# An antibody against a cold-shock protein, change by change

The target is a cold-shock protein from Bacillota, a member of a family of small proteins that bind single-stranded nucleic acids.

Target sequence: MDKYDLVDREFSGTVEWFNAEKGFGYIKADDGECCFVHFSNLIMDGFKCLKDGQRVVFEKSLDNRGLSVKDVRVMKS

The site centres on strands carrying Trp17, Phe24, Tyr26, Phe36 and His38. Around them lie a loop with Asn19, Glu21 and Lys22, a helical stretch from Phe39 to Asn41, and a loop with Asn64 and Arg65.

The binder is an antibody Fv, numbered sequentially along each chain. Its residues are marked VH or VL; unmarked residues are the target's.

Starting design: VH: EVQLVESGGGLVQPGGSLRLSCAASGFTISNYEIHWVRQAPGKGLEWVAYINLEFGSTSYADSVKGRFTISADTSKNTAYLQMNSLRAEDTAVYYCARAADPFNPENLESIDYWGQGTLVTVSS VL: DIQMTQSPSSLSASVGDRVTITCRASQSIYDLLAWYQQKPGKAPKLLIYSASRLQSGVPSRFSGSRSGTDFTLTISSLQPEDFATYYCQQDRGDPGLTFGQGTKVEIK

Computed backbone of the complex, before any changes:
Amino acid sequence: MDKYDLVDREFSGTVEWFNAEKGFGYIKADDGECCFVHFSNLIMDGFKCLKDGQRVVFEKSLDNRGLSVKDVRVMKS
Amino acid sequence: EVQLVESGGGLVQPGGSLRLSCAASGFTISNYEIHWVRQAPGKGLEWVAYINLEFGSTSYADSVKGRFTISADTSKNTAYLQMNSLRAEDTAVYYCARAADPFNPENLESIDYWGQGTLVTVSS
Amino acid sequence: DIQMTQSPSSLSASVGDRVTITCRASQSIYDLLAWYQQKPGKAPKLLIYSASRLQSGVPSRFSGSRSGTDFTLTISSLQPEDFATYYCQQDRGDPGLTFGQGTKVEIK
Repeated sequence: MDKYDLVDREFSGTVEWFNAEKGFGYIKADDGECCFVHFSNLIMDGFKCLKDGQRVVFEKSLDNRGLSVKDVRVMKS
Repeated sequence: EVQLVESGGGLVQPGGSLRLSCAASGFTISNYEIHWVRQAPGKGLEWVAYINLEFGSTSYADSVKGRFTISADTSKNTAYLQMNSLRAEDTAVYYCARAADPFNPENLESIDYWGQGTLVTVSS
Repeated sequence: DIQMTQSPSSLSASVGDRVTITCRASQSIYDLLAWYQQKPGKAPKLLIYSASRLQSGVPSRFSGSRSGTDFTLTISSLQPEDFATYYCQQDRGDPGLTFGQGTKVEIK
């Protein structure tokens, strides 16, 4: 059981890189953790992708790849 | 059983064209990323192109950009590589390959299945 | 482009030897690295994915590790059937995929 799945806690971070052609990348959370992101976990209209340097909010989870994210939203500036 | 079967290789003169086919069975190509990887005689592996049908994207190596086109026909469960303006350095065995199940994050983007290859020889 | 520098280009070893092959990425690729085995006249076969995870059906004498941008494939006790060429491959995919140039392992 994943401790991040038991806590509805919002984290924020910065997209380190995202491959828009393959639909995955990594987020550097503000707490220093490096988190894997897959496009299927993005909450947005239209084409699901991120850009390097975008500020995002998300929930952390553990999966078979390790630390990842879900319910990822781009922060409004 | 997952299988990829390449066809369409052969002997062609420089400047000519060939179309390679990659017939897939045991999975639906629309849910995966399909790659072409080539190997010149006695040389290493060189990535050529991919098509990601789930995401709707393509990419090409610089050495083939503008000359090769990757495509797919989902009704035939088949990917294609259209090769134009062929050069001697394009001589290679061409493999069709599948990237791992996009719903299994452990080995996402690793190539888990390869065809046996089709030989393309560009010679005058 | 991400470049993968693989070494050595070839080696000879005896059955039972520990064999180590390395790849270095020109920039960070996280754990997005795979190792393949290719025997003469055959298509490549996936051995290791995500830098260190063993593909199903691959003998446990194969292992992978990562330190920063340096990646290592180890064969703990070389067997006669391990005669092959080994390739690393990055799959960060920006742009495209990149293979190392290969390491040919010959059994003495």

Nothing here is measured in a lab: all structures and binding effects are computational predictions. Each round builds on the running best and is compared with it.

## The Asn64 loop and CDR-H2

Round 1. VH Glu106 rests against Asn64, VL Arg53 hydrogen-bonds to the Asn64 backbone, and VL Asp91 forms a salt bridge with Lys22. True or false: VH E106D with VL R53S/D91G strengthens binding.

Prediction: false; binding is essentially unchanged, and the starting design stays. VH Asp106 hydrogen-bonds to Asn64 and, through its backbone, to Arg65, while both VL bonds disappear. Gains and losses may cancel.

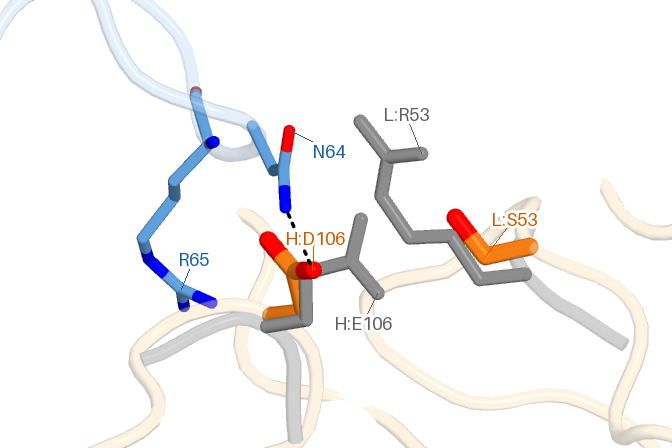
VH E106D and VL R53S near Asn64 and Arg65, with old side chains in gray, new ones in orange and target residues in blue. Here and below, any dashes link polar atoms that lie close in one sampled model; a bond that most other predictions lack is treated as absent in the text.

Round 2. VH Asn52 only grazes Glu21 and Lys22. Suppose VH N52Q is introduced. What happens to binding?

Prediction: probably little change, so it is not kept. The longer amide finds no lasting partner, replacing a residue that seems to contribute little direct contact.

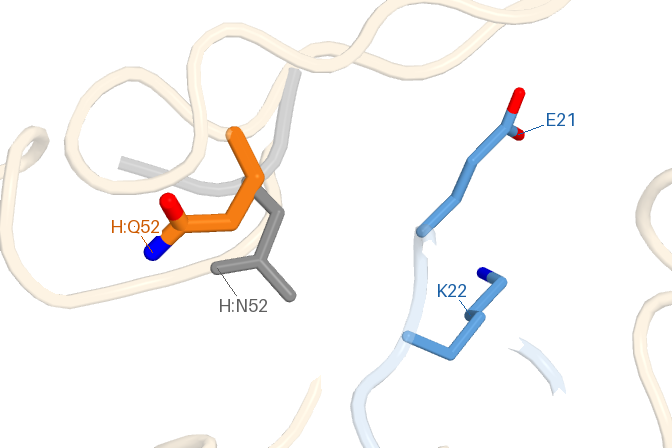
VH N52Q beside Glu21 and Lys22.

## The aromatic face

Round 3. VL Tyr30 lies against Trp17, Tyr26 and Cys34 and hydrogen-bonds to Glu16 and Trp17. The backbone of VL Gly93 bonds to Asn19. Would VL Y30K/G93S raise or lower binding?

Prediction: lower it, most likely, and the pair is dropped. The variant cannot be placed reliably on the target. Lysine lacks a flat ring to lay against aromatic neighbours, but either change could be responsible.

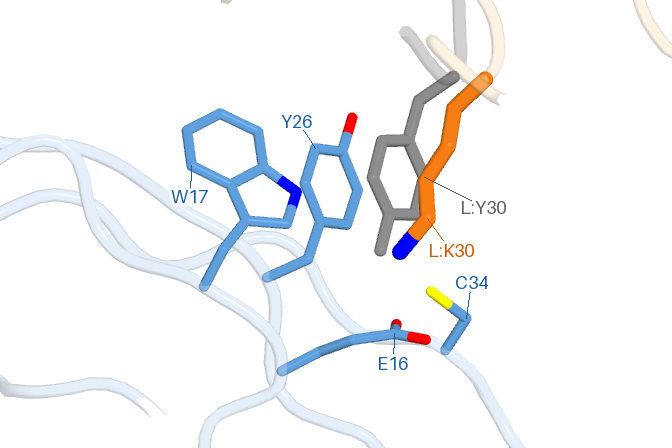
VL Y30K, laid onto the earlier design's pose, with Glu16, Trp17, Tyr26 and Cys34.

Round 4. Introduce VH E106L and VL Y30V, replacing the acid beside Asn64 and the ring beside Trp17. What happens to binding?

Prediction: binding decreases, and neither is kept. The binding position is again uncertain. Valine may be too short to cover the aromatic patch, and leucine may suit the polar loop poorly.

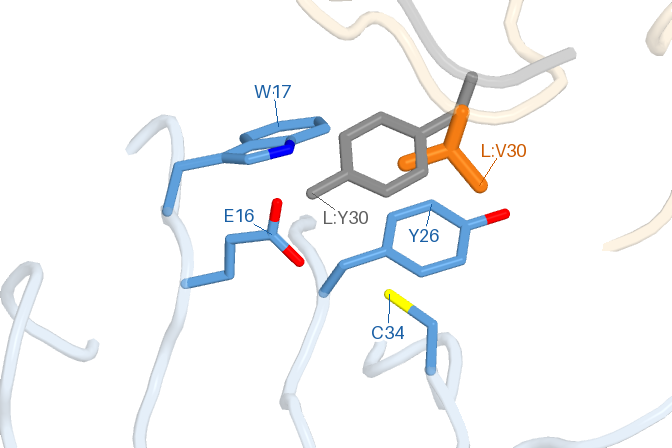
VL Y30V with Glu16, Trp17, Tyr26 and Cys34.

Round 5. VH Leu108 nestles against Phe24, Phe36 and His38. Does VH L108A impair binding?

Prediction: no; binding is left about intact, though the variant's placement is doubtful. Trimming a hydrophobic contact would normally cost something, and there are no dependable contacts to explain the tolerance. Leucine stays.

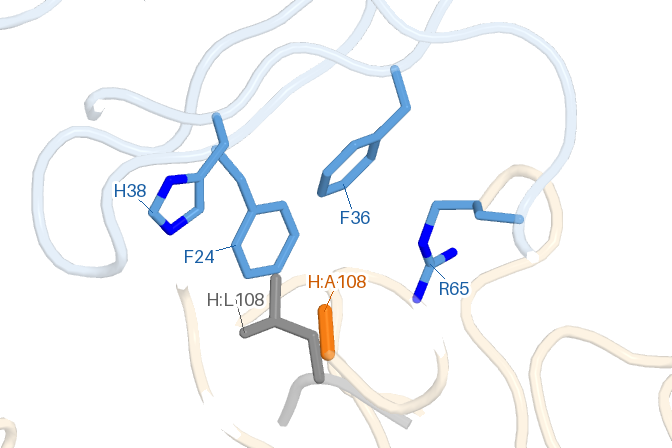
VH L108A with Phe24, Phe36, His38 and Arg65.

## Around Lys22 and Arg65

Round 6. VH Tyr50 hydrogen-bonds to Glu21 and leans on Lys22, while VH Thr58 has no steady contact. VH Glu109 touches Phe24 and forms a salt bridge with Lys22. True or false: VH Y50E/T58R/E109I strengthens binding.

Prediction: false; binding is essentially unchanged, and the set is left behind. VH Ile109 keeps the Phe24 contact, VH Arg58 stays clear of the target, and VH Glu50 now pairs with Lys22. One acid plausibly stands in for another.

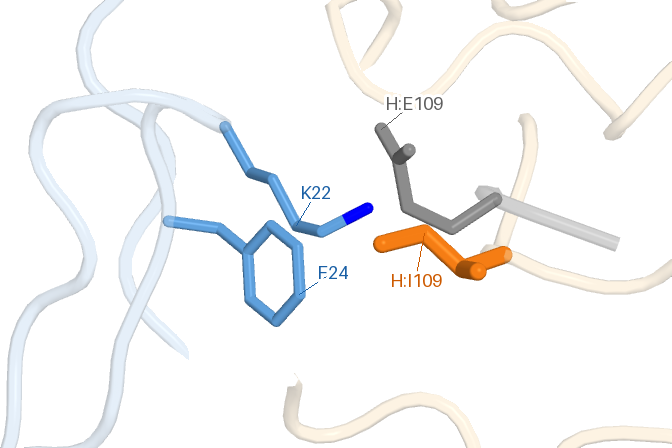
VH E109I beside Lys22 and Phe24.

Round 7. VH Glu106 sits against Asn64, and VL Ser50 brushes Arg65. Suppose VH E106D and VL S50T are introduced. What happens to binding?

Prediction: probably little change, and neither is adopted. The aspartate again hydrogen-bonds to Asn64, and the threonine only skims Arg65. Both changes preserve the local chemistry, which may be why they matter so little.

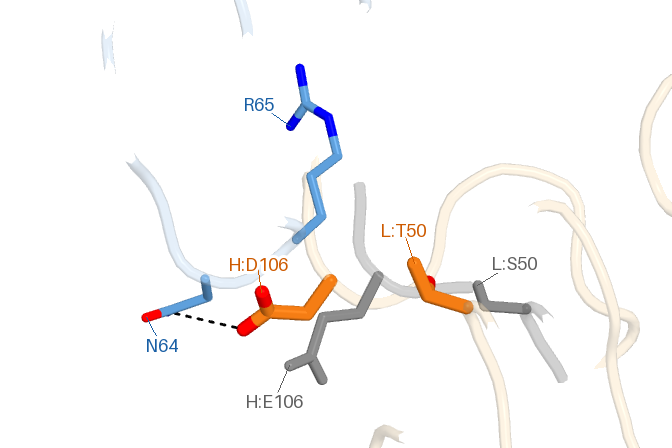
VH E106D and VL S50T with Asn64 and Arg65.

## CDR-L3 and the surrounding loops

Round 8. VL Gly93 contacts Asn19 through a backbone hydrogen bond. Relative to the running best, would VL G93S alone raise or lower binding?

Prediction: lower it, most likely, so glycine stays. No reliable binding position emerges. Serine could in principle make the same backbone bond, so the loop probably needs glycine's small size or unusual backbone freedom. This change could also account for the loss in round 3.

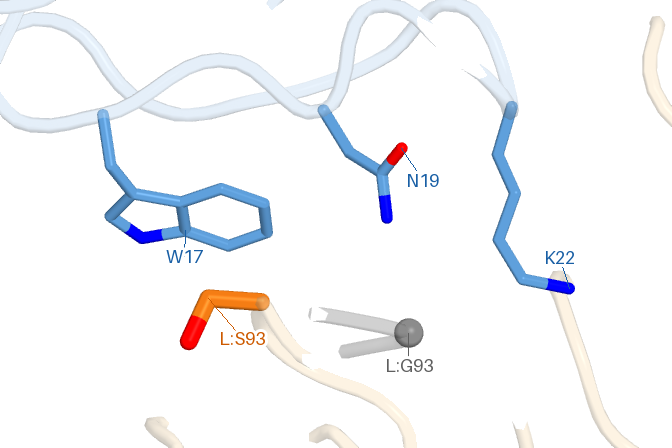
VL G93S, laid onto the earlier design's pose, with Trp17, Asn19 and Lys22.

Round 9. VH Phe55 fits against Ala20, Glu21, Gly23, Phe39 and Phe47, VH Pro102 grazes His38, and VL Gly93 bonds to Asn19. With VH F55Y/P102L and VL G93E, what happens to binding?

Prediction: binding decreases, and all are discarded. The modelled complex is uncertain. Losing the glycine may be enough, so this says little about either VH change.

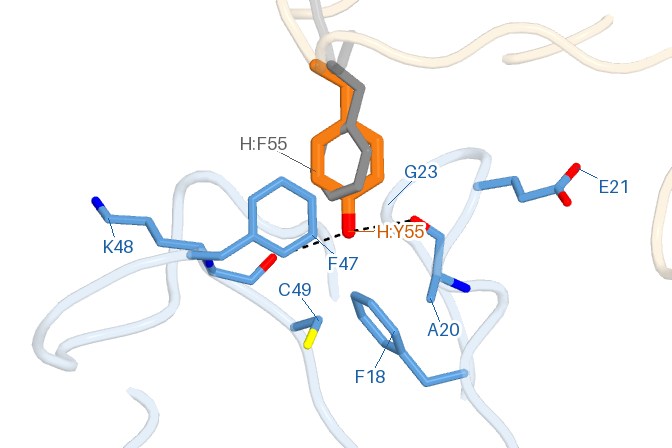
VH F55Y with Ala20, Glu21, Gly23, Phe47 and nearby target residues.

Round 10. VH Leu108 covers Phe24, Phe36 and His38. Does VH L108Q impair binding?

Prediction: no; binding is left about intact, and the running best stands. Glutamine gives up the aromatic contacts and only brushes Arg65. Together with the alanine result, this suggests that leucine's contribution is modest.

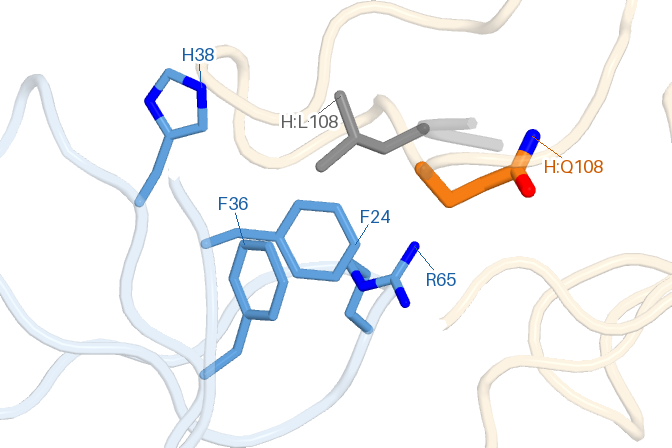
VH L108Q with Phe24, Phe36, His38 and Arg65.

Round 11. VL Arg92 lies along Trp17, and both it and VL Gly93 make backbone hydrogen bonds to Asn19. True or false: VL R92Y/G93I strengthens binding.

Prediction: false; binding gets weaker, and the pair is dropped. The variant has no dependable placement. A branched residue replacing the glycine is a likely culprit, leaving the tyrosine's effect unknown.

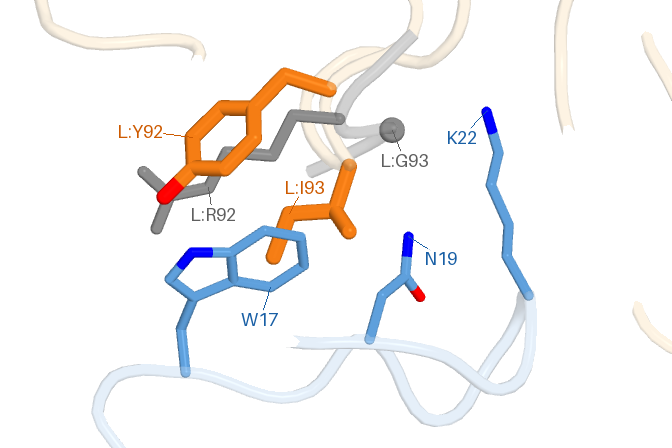
VL R92Y/G93I with Trp17, Asn19 and Lys22.

Round 12. VH Asn52 sits lightly by Glu21 and Lys22, and VL Tyr30 covers Trp17, Tyr26 and Cys34. Suppose VH N52E and VL Y30R are introduced. What happens to binding?

Prediction: it probably weakens, and neither is kept. The binding position is unresolved. Lysine, valine and arginine at VL position 30 have all appeared in poorer designs, suggesting that the ring matters, although each came with another change.

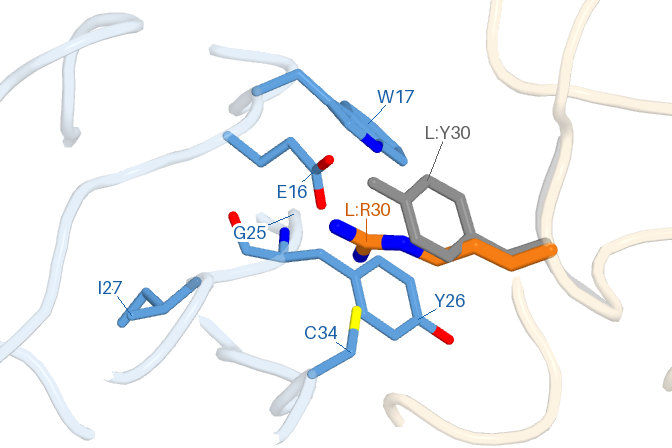
VL Y30R, laid onto the earlier design's pose, with Glu16, Trp17, Tyr26, Cys34 and their neighbours.

## His38, Trp17 and the residues facing them

Round 13. VH Ser57 hydrogen-bonds to the Glu21 backbone, and the backbone of VH Pro105 bonds to Arg65. Would VH S57N/P105Q raise or lower binding?

Prediction: raise it, most likely, and this becomes the running best. VH Gln105 settles against His38, while VH Asn57 only grazes Glu21 and CDR-H2 loses contacts with Ala20, Phe39 and Phe47. Glutamine's reach toward the polar Ser40 and Asn41 may help, but the contacts do not clearly explain the gain, and neither change is tested alone.

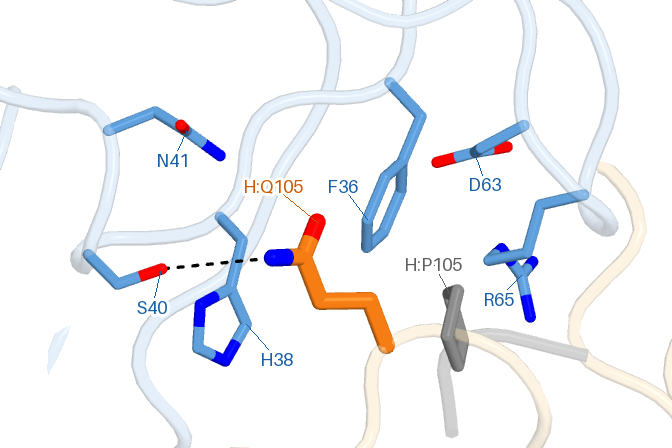
VH P105Q with Phe36, His38, Ser40, Asn41, Asp63 and Arg65.

Round 14. VL Arg92 rests on Trp17 and bonds to Asn19 through its backbone. Introduce VL R92D. What happens to binding?

Prediction: binding decreases sharply, so arginine stays. The variant cannot be positioned with confidence. Arginine's long, positively charged side chain suits a tryptophan ring. A short acid probably loses that contact and may be repelled by acidic residues such as Glu16.

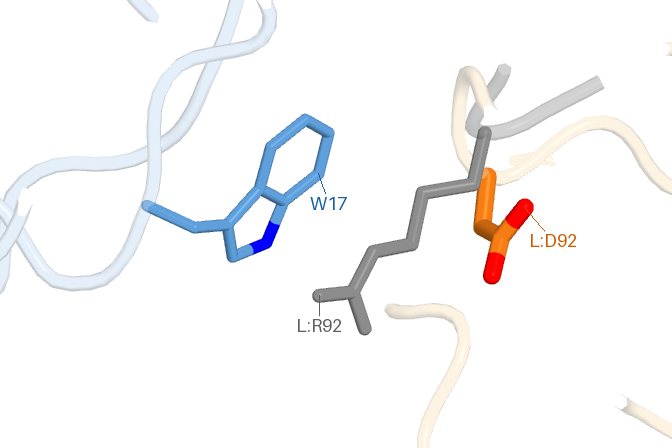
VL R92D beside Trp17.

Round 15. VH Leu108 contacts Phe24, Phe36 and His38. VL Arg53 lies against Asn64 and Arg65 and bonds to the Asn64 backbone. Does VH L108P with VL R53S impair binding?

Prediction: no, it improves binding, and both are carried forward. Proline keeps the aromatic contacts and serine keeps the hydrogen bond. VL Ser50 now meets Arg65, while VH Tyr50 loses its bond to Glu21. Proline may stiffen CDR-H3, and serine may relieve repulsion from Arg65. Their shares are unclear, particularly as VL R53S was part of the neutral set in round 1.

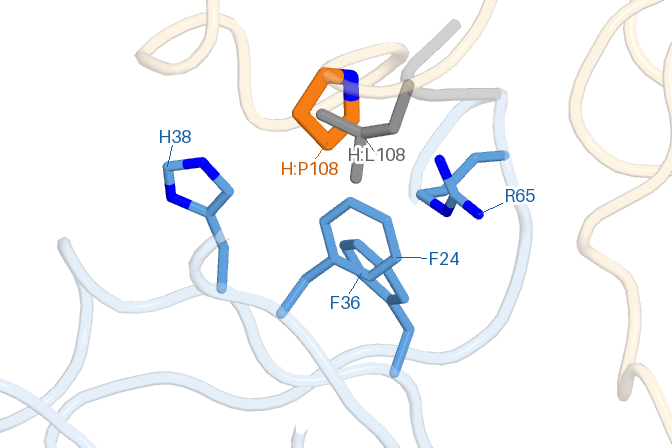
VH L108P with Phe24, Phe36, His38 and Arg65.

Round 16. VH Glu106 now hydrogen-bonds to Asn64 and, through its backbone, to Arg65, and sits near the like-charged Asp63. VH Glu109 touches Phe24 and forms a salt bridge with Arg65. True or false: VH E106R/E109Y strengthens binding.

Prediction: false; binding gets much weaker, and both acids stay. VH Tyr109 gains hydrogen bonds to His38 and the Lys22 backbone, but VH Arg106 presses against Arg65. The salt bridge goes, as do bonds to Asn64 and the bond from VH Gln105 to Ser40. Replacing negative charge with positive beside Arg65 probably outweighs the new contacts, though the two changes cannot be separated.

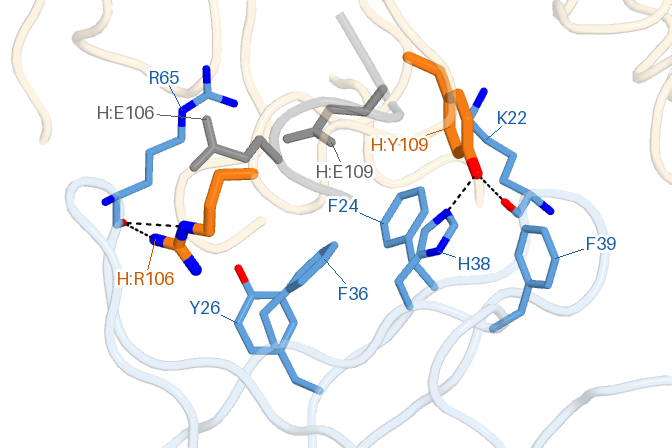
VH E106R/E109Y with Lys22, Phe24, His38, Arg65 and neighbouring aromatic residues.

## The Phe39 and Tyr26 flanks

Round 17. VH Tyr50 leans on Lys22, VH Glu54 has no steady contact, and VH Phe103 touches Phe39. Suppose VH Y50L/E54Y/F103R is introduced. What happens to binding?

Prediction: it likely improves, and the set joins the running best. VH Tyr54 takes over against Phe39, and VH Phe55 regains Gly23 and Phe47. VH Leu50 and VH Arg103 touch the target only lightly, and VL Arg92 loses its bond to Asn19. Better aromatic cover around Phe39 is a plausible reason, but the credit belongs to the set.

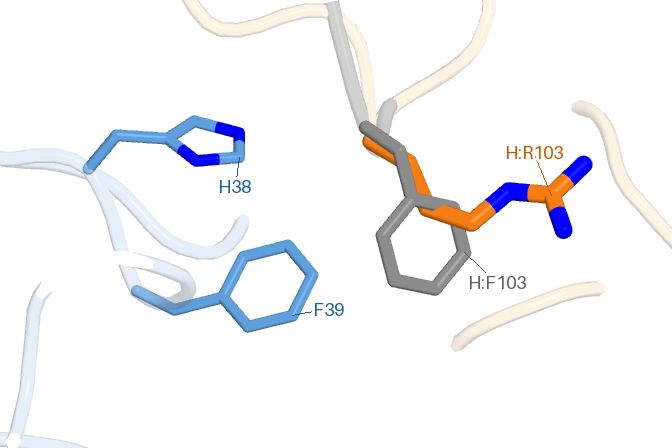
VH F103R beside His38 and Phe39.

Round 18. VL Tyr30 now hydrogen-bonds to Glu16 and lies against Glu16, Tyr26 and Cys34. Would VL Y30F raise or lower binding?

Prediction: raise it, most likely, and the change is kept. Phenylalanine gives up the hydrogen bond, holds the other contacts and adds Trp17. The patch seems to reward the ring itself, which may sit more snugly without its hydroxyl.

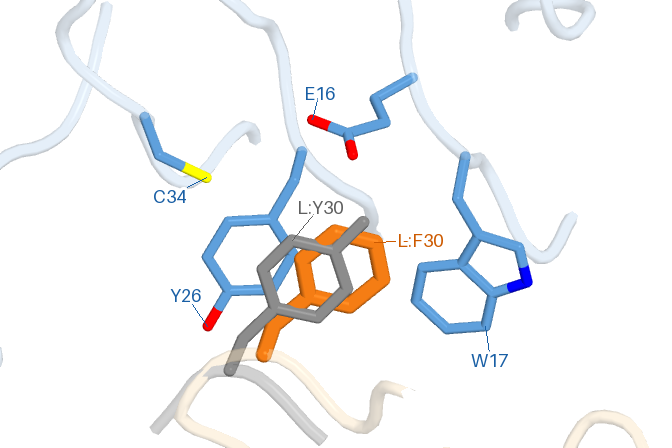
VL Y30F with Glu16, Trp17, Tyr26 and Cys34.

## What this target wants

The best design overall carries VH Y50L/E54Y/S57N/F103R/P105Q/L108P and VL Y30F/R53S. It is predicted to bind far better than the start, with a confidently modelled interface.

Final design: VH: EVQLVESGGGLVQPGGSLRLSCAASGFTISNYEIHWVRQAPGKGLEWVALINLYFGNTSYADSVKGRFTISADTSKNTAYLQMNSLRAEDTAVYYCARAADPRNQENPESIDYWGQGTLVTVSS VL: DIQMTQSPSSLSASVGDRVTITCRASQSIFDLLAWYQQKPGKAPKLLIYSASSLQSGVPSRFSGSRSGTDFTLTISSLQPEDFATYYCQQDRGDPGLTFGQGTKVEIK

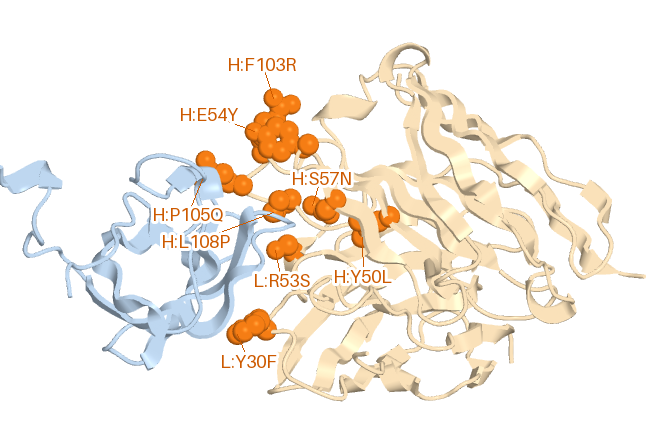
The whole final complex, with the target in pale blue, the binder in pale orange and side chains that differ from the start as orange spheres.

The predictions favor covering the target's exposed rings. Around Trp17 and Tyr26, that means phenylalanine at VL 30, supported by VL Leu32, and arginine at VL 92. Glycine is preferred at VL 93. On the other flank, VH Tyr54 and VH Phe55 cover Phe39, with the latter also reaching Phe47. Between the flanks, the tolerant VH position 108 holds a compact proline against Phe24, Phe36 and His38.

At the polar rim, the favored design pairs VH Glu33 with Lys22, VH Glu109 with Arg65 and VH Glu106 with Asn64. VH Gln105 hydrogen-bonds to Ser40 and Asn41, and small serines at VL 50 and 53 meet the Asn64 loop.

The clearest things to avoid, according to the predictions, are an acid at VL 92 and a side chain at VL 93. Combined changes also argue, less firmly, against losing the ring at VL 30 or replacing the acids near Arg65 with bulky or positive residues.